User: Which surface does this minibinder cover? Its target is a carboxypeptidase regulatory-like domain-containing protein from Paracoccaceae.

Target: MSDPFKHHSSGLESPALGALAVTPSDSTDLATAIRAVTLGGGGTLSFVGVDGATYTTGDLPAGTYALRAIRIRATGTTATDITGWV

Starting binder: SKFAAEIVMFGYMDIYVKYKKKMSESDKKAIMLLIRIADAFIEAEEGPSPEEMLADVKEAADQITNPKARADVEKHIARLEAMLQ

Structure prediction before any mutation:
Amino acid sequence: MSDPFKHHSSGLESPALGALAVTPSDSTDLATAIRAVTLGGGGTLSFVGVDGATYTTGDLPAGTYALRAIRIRATGTTATDITGWV
Amino acid sequence: SKFAAEIVMFGYMDIYVKYKKKMSESDKKAIMLLIRIADAFIEAEEGPSPEEMLADVKEAADQITNPKARADVEKHIARLEAMLQ
């Protein structure tokens, strides 16, 4: 019996939410717009919102933050180990 | 409440990142399932009952083998359970 499904090994279909490893970039948008971000190491976060505008936070502790972004900028970002949630 | 589910979901996201390099792929999938369960509860207009969500979350947590990740997840399940009272 062939398995035409290549989605997931758990048997649960879940195309909606995933973890995106973020490499900050001044020139490249995220593969998918994120709706939250987790910072493994704290710092500032510079991002382009879904409105196209650029925002820069103050110094954030490590943790998870609700924000919607199409790009995490290298300039202005000192936070590390950044995961975006889609 | 949906606010409680969001707080707990963010906790699971923190745990995923904290332990991702020390967890098996199976453990990572279990935590992703926890996140998806909480997200579905938050996003659904006529979604599962709080009791159904809690049962699903507990079942997913039982699959976690990394002891530190499991302990942190169980702490957040207890918080969710208390918030749903």

Expert: It covers a patch of strands and neighbouring loops. All structures and binding changes here are computed predictions rather than observations.

On the binder's first helix, F10, M13 and D14 gather around target T64, V17 rests on target T38 and T83, and K20 pairs with target D81. Binder M13 and Y16 meet target W85, as do M32 and I35 from the second helix. Further along, binder D39 and E43 form salt bridges with target R35.

User: What happens with M to S at position 13 and K to R at position 20?

Expert: Predicted binding is much weaker. In the template, the best design so far, M13 lies against target T64 and W85, and K20 pairs with target D81. The mutant cannot be placed reliably, so its contacts are unknown. Arginine keeps the charge while serine gives up nonpolar bulk, making serine the likelier cause, though neither is tested alone.

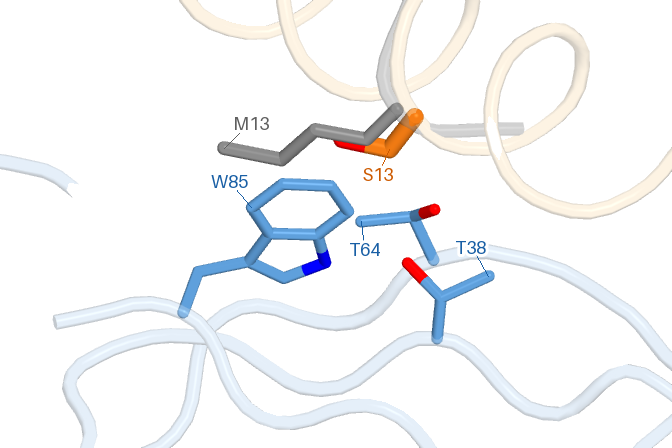
M to S at position 13, overlaid on the template's pose, with the old side chain gray, the new one orange and target T38, T64 and W85 blue. Each close-up shows one of several predicted models, with close polar atoms joined by dashes; the description keeps to bonds found in a majority of the models.

User: And D to L at position 14 with V to L at position 17?

Expert: This pair gives much weaker predicted binding, with no dependable pose. Binder D14 hydrogen-bonds to target T64, which a leucine side chain cannot do. Binder V17 fits against target T38 and T83, where a longer residue might crowd the surface. The two effects cannot be separated.

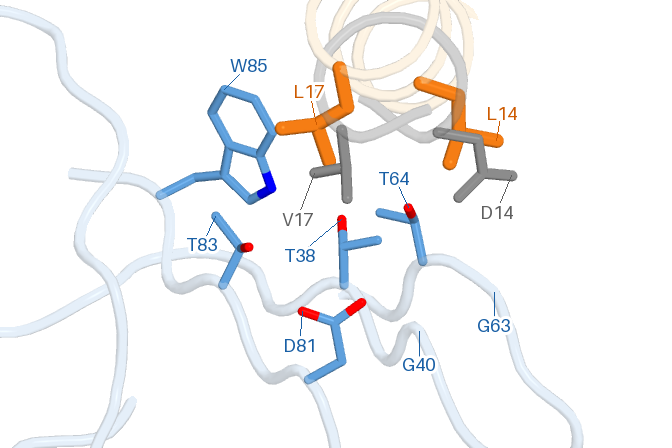
D to L at position 14 and V to L at position 17, near target T38, T64 and T83.

User: What about I to V at position 35 and R to E at position 36?

Expert: Predicted binding weakens. Binder I35 reaches target L17 and W85, whereas the shorter valine reaches only L17. Binder R36 grazes target L17, and glutamate grazes A16 and L17. The binder also shifts, bringing its M32 against target L17. Reduced cover of W85 may matter, as may the charge reversal.

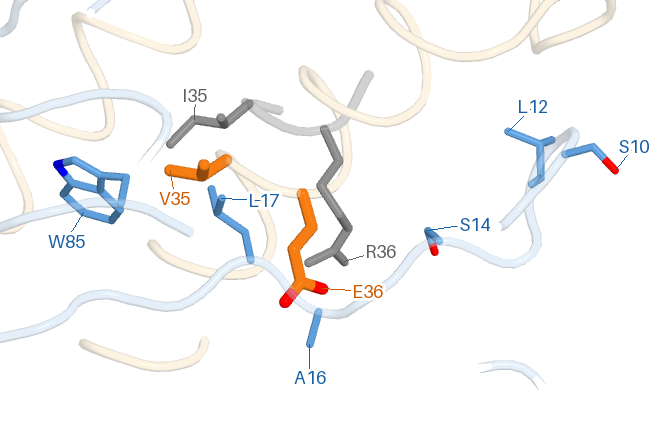
I to V at position 35 and R to E at position 36, beside target A16, L17 and W85.

User: How about F to W at position 10, D to L at position 14 and Y to V at position 16?

Expert: Binding is predicted to be far weaker, and the mutant's placement is uncertain. In the template, F10 rests on target T64 and A66, D14 bonds to T64, and Y16 meets target A19 and W85. Tryptophan may be too bulky and valine too short, while leucine removes a polar group.

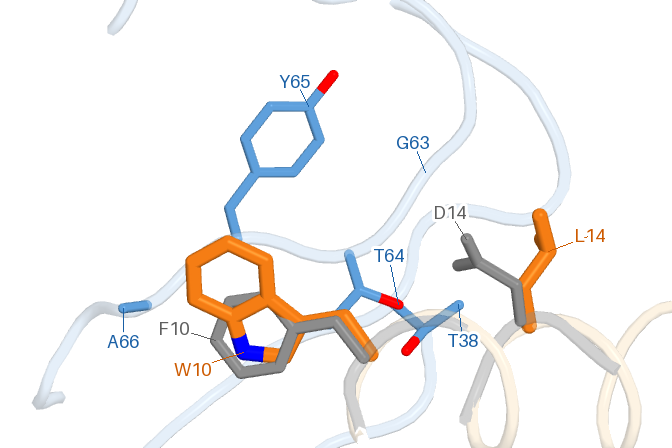
F to W at position 10 and D to L at position 14, overlaid on the template's pose near target T64, Y65 and A66.

User: What follows from F to L at position 10 and M to V at position 32?

Expert: Much weaker predicted binding follows. Binder F10 offers a flat ring to target T64 and A66, and M32 extends to target G18 and W85. Both replacements stay hydrophobic, so shape and reach probably count, though there is no trustworthy mutant pose to confirm it.

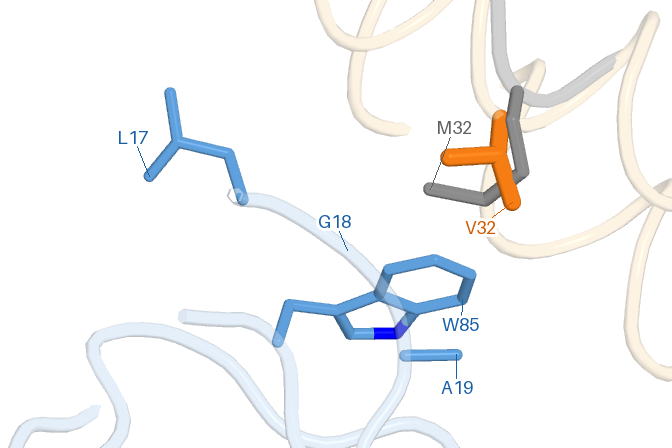
M to V at position 32, with target L17, G18, A19 and W85.

User: And Y to L at position 12 with D to T at position 14?

Expert: Predicted binding is much stronger, and this mutant becomes the template. Position 12 has no lasting target contact before or after. T14 keeps aspartate's hydrogen bonding to target T64, including to its backbone, and also bonds to it through the binder's backbone.

Binder F10 gains a backbone hydrogen bond to T64 too, and M13 and D39 now meet target L17, although Y16 leaves target A19 and M32 leaves target G18. A small, neutral, polar threonine plausibly lets the helix settle against the strand, but position 12 could contribute indirectly.

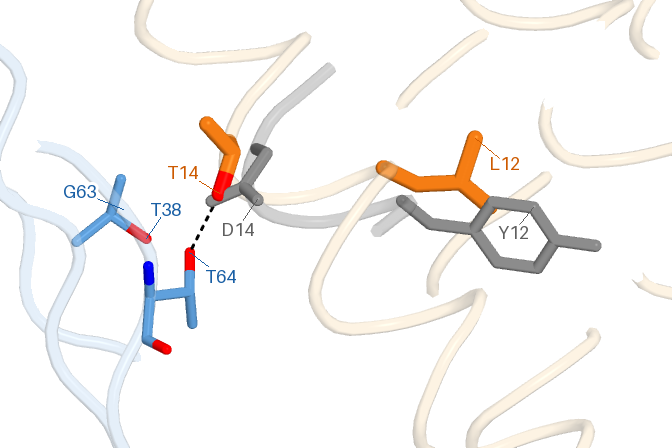
Y to L at position 12 and D to T at position 14, with target T38, G63 and T64.

User: On that template, what about V to K at position 17, R to A at position 36 and E to Q at position 43?

Expert: The mutant has far weaker predicted binding and no settled pose. Lysine brings a long, charged chain to where V17 meets target T38 and T83. Alanine removes most of R36, which now lies along target A16 and L17 and bonds to the L17 backbone. Glutamine lacks the charge that E43 offers target R35. Any of these could contribute.

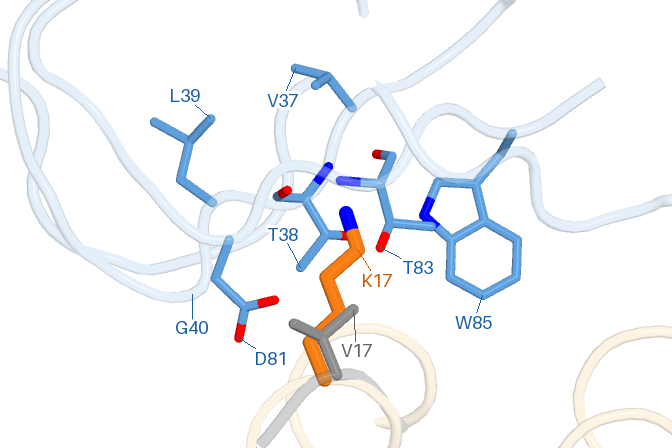
V to K at position 17, overlaid on the template's pose near target T38, D81 and T83.

User: What do F to T at position 10 and M to Y at position 13 do?

Expert: They make predicted binding much weaker. Binder F10 spans target T64, Y65 and A66, while M13 fits among target L17, T64 and W85. The new contacts are unresolved, but threonine probably covers less of the strand, and a rigid tyrosine may not fit where methionine bends.

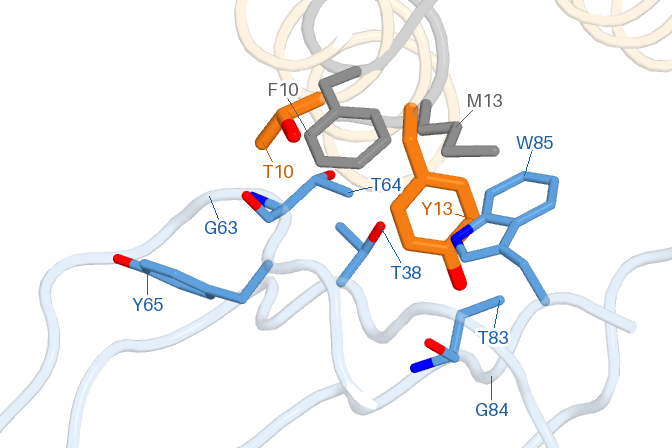
F to T at position 10 and M to Y at position 13, overlaid on the template's pose near target T64, Y65 and W85.

User: And K to N at position 20, I to M at position 35 and R to Y at position 36?

Expert: Predicted binding is much weaker, with no reliable arrangement of the complex. Asparagine cannot reproduce the salt bridge from K20 to target D81. Methionine puts a more flexible chain where I35 meets target L17 and W85, and tyrosine may miss the bond from R36 to the L17 backbone. Which matters most is unclear.

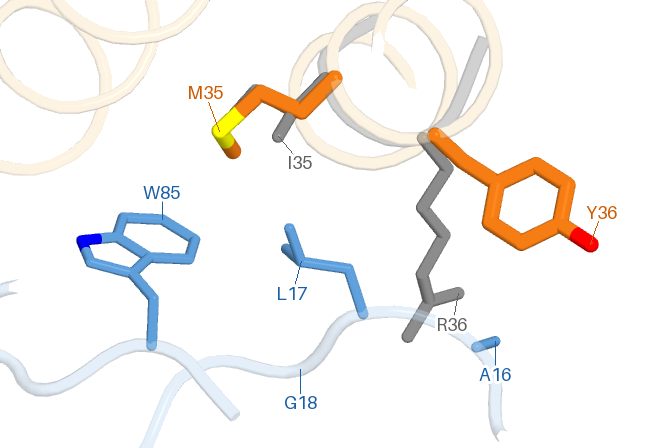
I to M at position 35 and R to Y at position 36, overlaid on the template's pose beside target A16, L17 and W85.

User: How do F to Y at position 10, M to W at position 32 and D to R at position 39 fare?

Expert: They give far weaker predicted binding. Binder D39 touches target L17 and pairs with target R35, so arginine there would likely be repelled. The other changes add a hydroxyl near target T64 to A66 and bulk beside target W85. Without a credible pose, these remain possible causes.

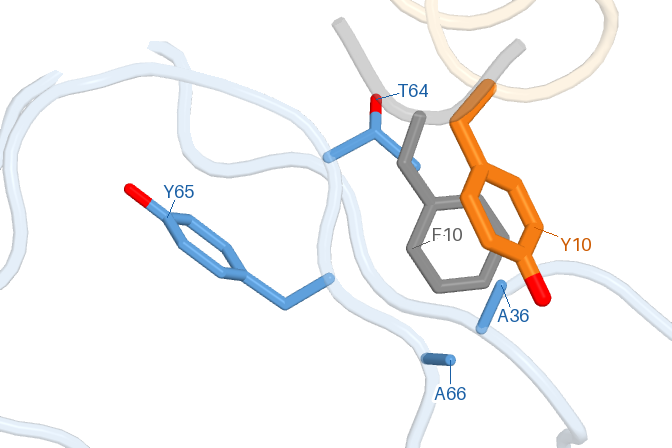
F to Y at position 10, near target A36, T64, Y65 and A66.

User: What about M to T at position 13 with D to I at position 39?

Expert: Again predicted binding is much weaker, and the binder's position is uncertain. Threonine is probably too short to span target L17, T64 and W85 as M13 does. Isoleucine might still touch L17 but cannot replace the salt bridge from D39 to target R35.

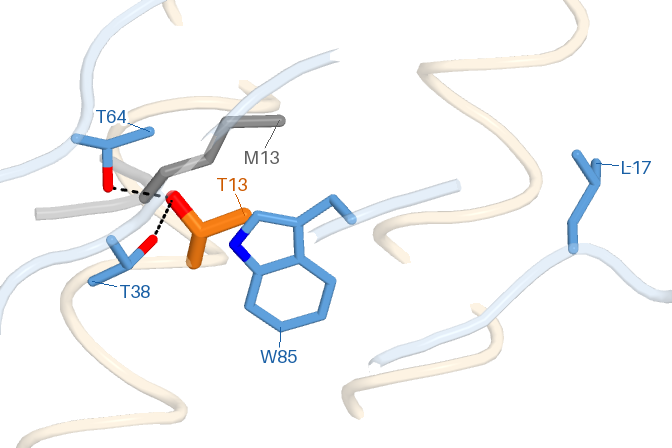
M to T at position 13, among target L17, T38, T64 and W85.

User: And I to T at position 7, G to E at position 47 and P to G at position 48?

Expert: Predicted binding comes out weaker. None of these positions touches the target consistently in either design, although binder R36 stops resting against target L17. The contacts explain little here. Replacing glycine and proline may alter the binder's loop and so the setting of its helices.

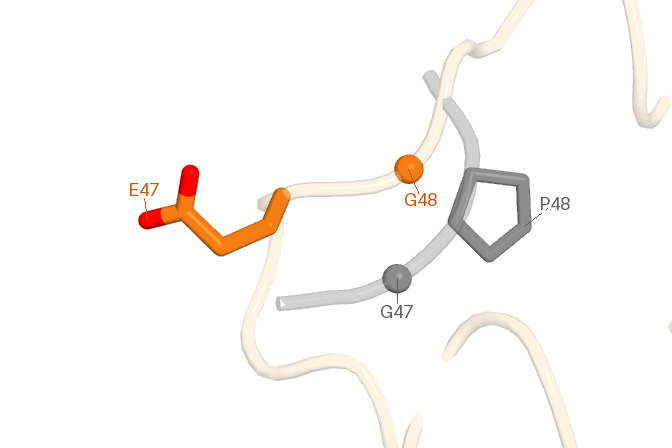
G to E at position 47 and P to G at position 48, with no target residue close enough to show.

User: What happens with Y to R at position 16, K to N at position 20 and E to W at position 43?

Expert: Much weaker binding is predicted. Arginine retains the contact of Y16 with target W85, but N20 loses target D81, and W43 only brushes target R35. Binder R36 trades packing against target L17 for target F5. Losing salt bridges on both helices together is a plausible explanation.

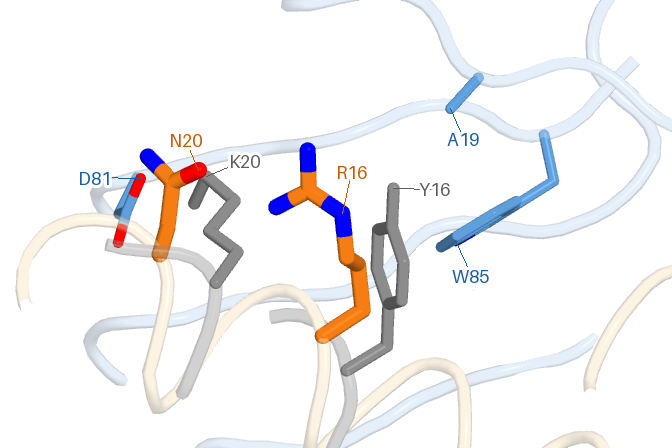
Y to R at position 16 and K to N at position 20, with target A19, D81 and W85.

User: How about K to R at position 2, I to L at position 35 and A to L at position 38?

Expert: Predicted binding is stronger, making this the template. L35 meets target L17 and W85 as isoleucine does, positions 2 and 38 still make no lasting target contact, and binder R36 loses its packing against L17. These contacts do not explain the gain. Leucine may fit better at 35, or L38 may support the helices.

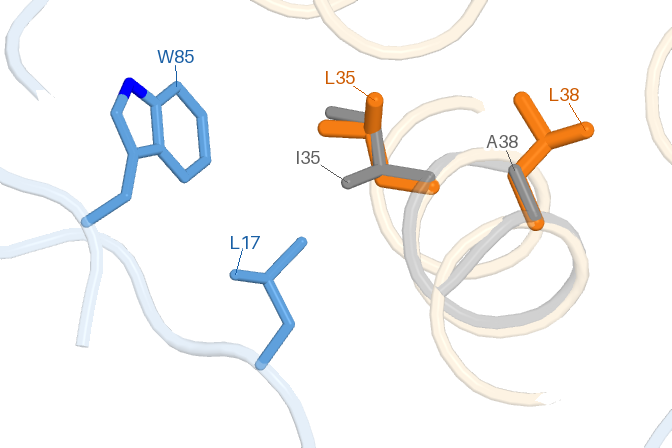
I to L at position 35 and A to L at position 38, with the earlier binder overlaid on the new pose beside target L17 and W85.

User: And T to L at position 14, K to H at position 20 and D to T at position 56?

Expert: Predicted binding is about the same, so the template stays. L14 exchanges hydrogen bonds to target T64 for packing against target T38, A62 and G63. H20 only skims target D81, and position 56 stays off the interface. Binder F10 loses target Y65, and L35 loses target L17.

New packing may offset these losses. In this template, then, neither the hydrogen bonds at 14 nor the salt bridge at 20 appears indispensable, which cautions against blaming L14 alone in the earlier mutants.

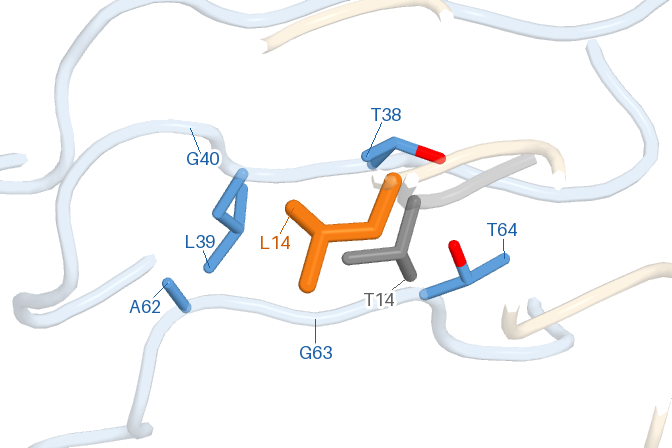
T to L at position 14, near target T38, A62, G63 and T64.

User: What about F to Q at position 10, Y to W at position 16 and D to I at position 39?

Expert: Predicted binding becomes far weaker, and the binder shifts. Q10 keeps its hold on target T64 but loses Y65 and A66. W16 meets target A19 as well as W85, while I39 keeps target L17 but loses the salt bridge to target R35. The losses seem to outweigh anything tryptophan adds.

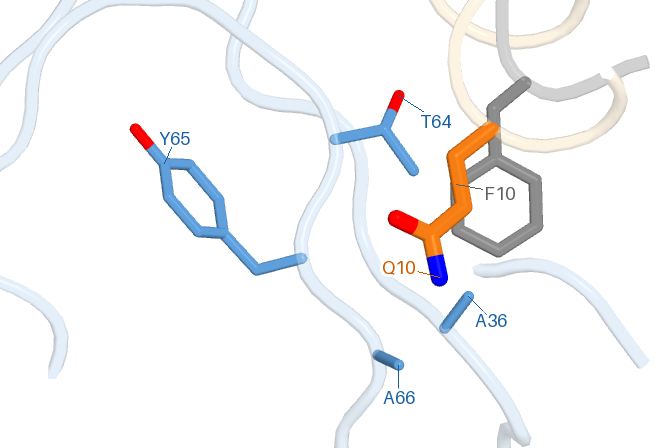
F to Q at position 10, with target A36, T64, Y65 and A66.

User: Which design is best overall?

Expert: It is the one carrying K to R at position 2, Y to L at position 12, D to T at position 14, I to L at position 35 and A to L at position 38. Its predicted binding is much stronger than the starting binder's, and its interface is modelled with confidence.

Final binder: SRFAAEIVMFGLMTIYVKYKKKMSESDKKAIMLLLRILDAFIEAEEGPSPEEMLADVKEAADQITNPKARADVEKHIARLEAMLQ

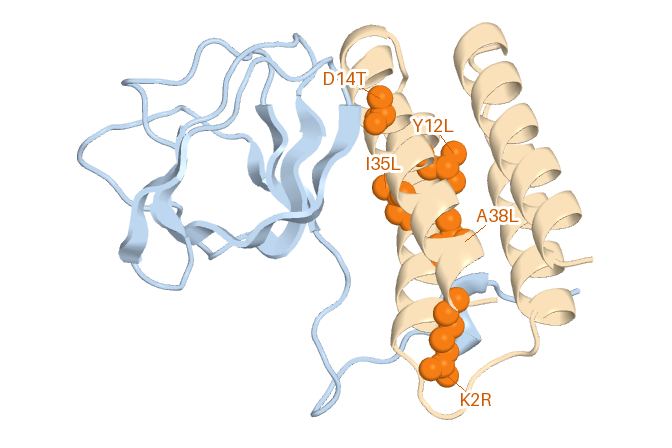
The whole final complex, with the target pale blue, the binder pale orange and side chains that differ from the start as orange spheres.

User: So what does this target want from a binder?

Expert: The predictions favor a helix held against target T64, with phenylalanine at binder position 10 and threonine at 14, where leucine can also be tolerated. They favor nonpolar cover of target W85 by binder M13, Y16, M32 and L35, and a compact V17 against target T38 and T83. Around this core, binder D39 and E43 supply negative charge to target R35, R36 bonds to the target's L17 backbone, and K20 makes an apparently more replaceable salt bridge with target D81.

Because the changes come in groups, these preferences are inferences. The predictions argue against replacing F10 or M13, enlarging V17, shortening the residues at 32 and 35, and removing or reversing the negative charge facing target R35.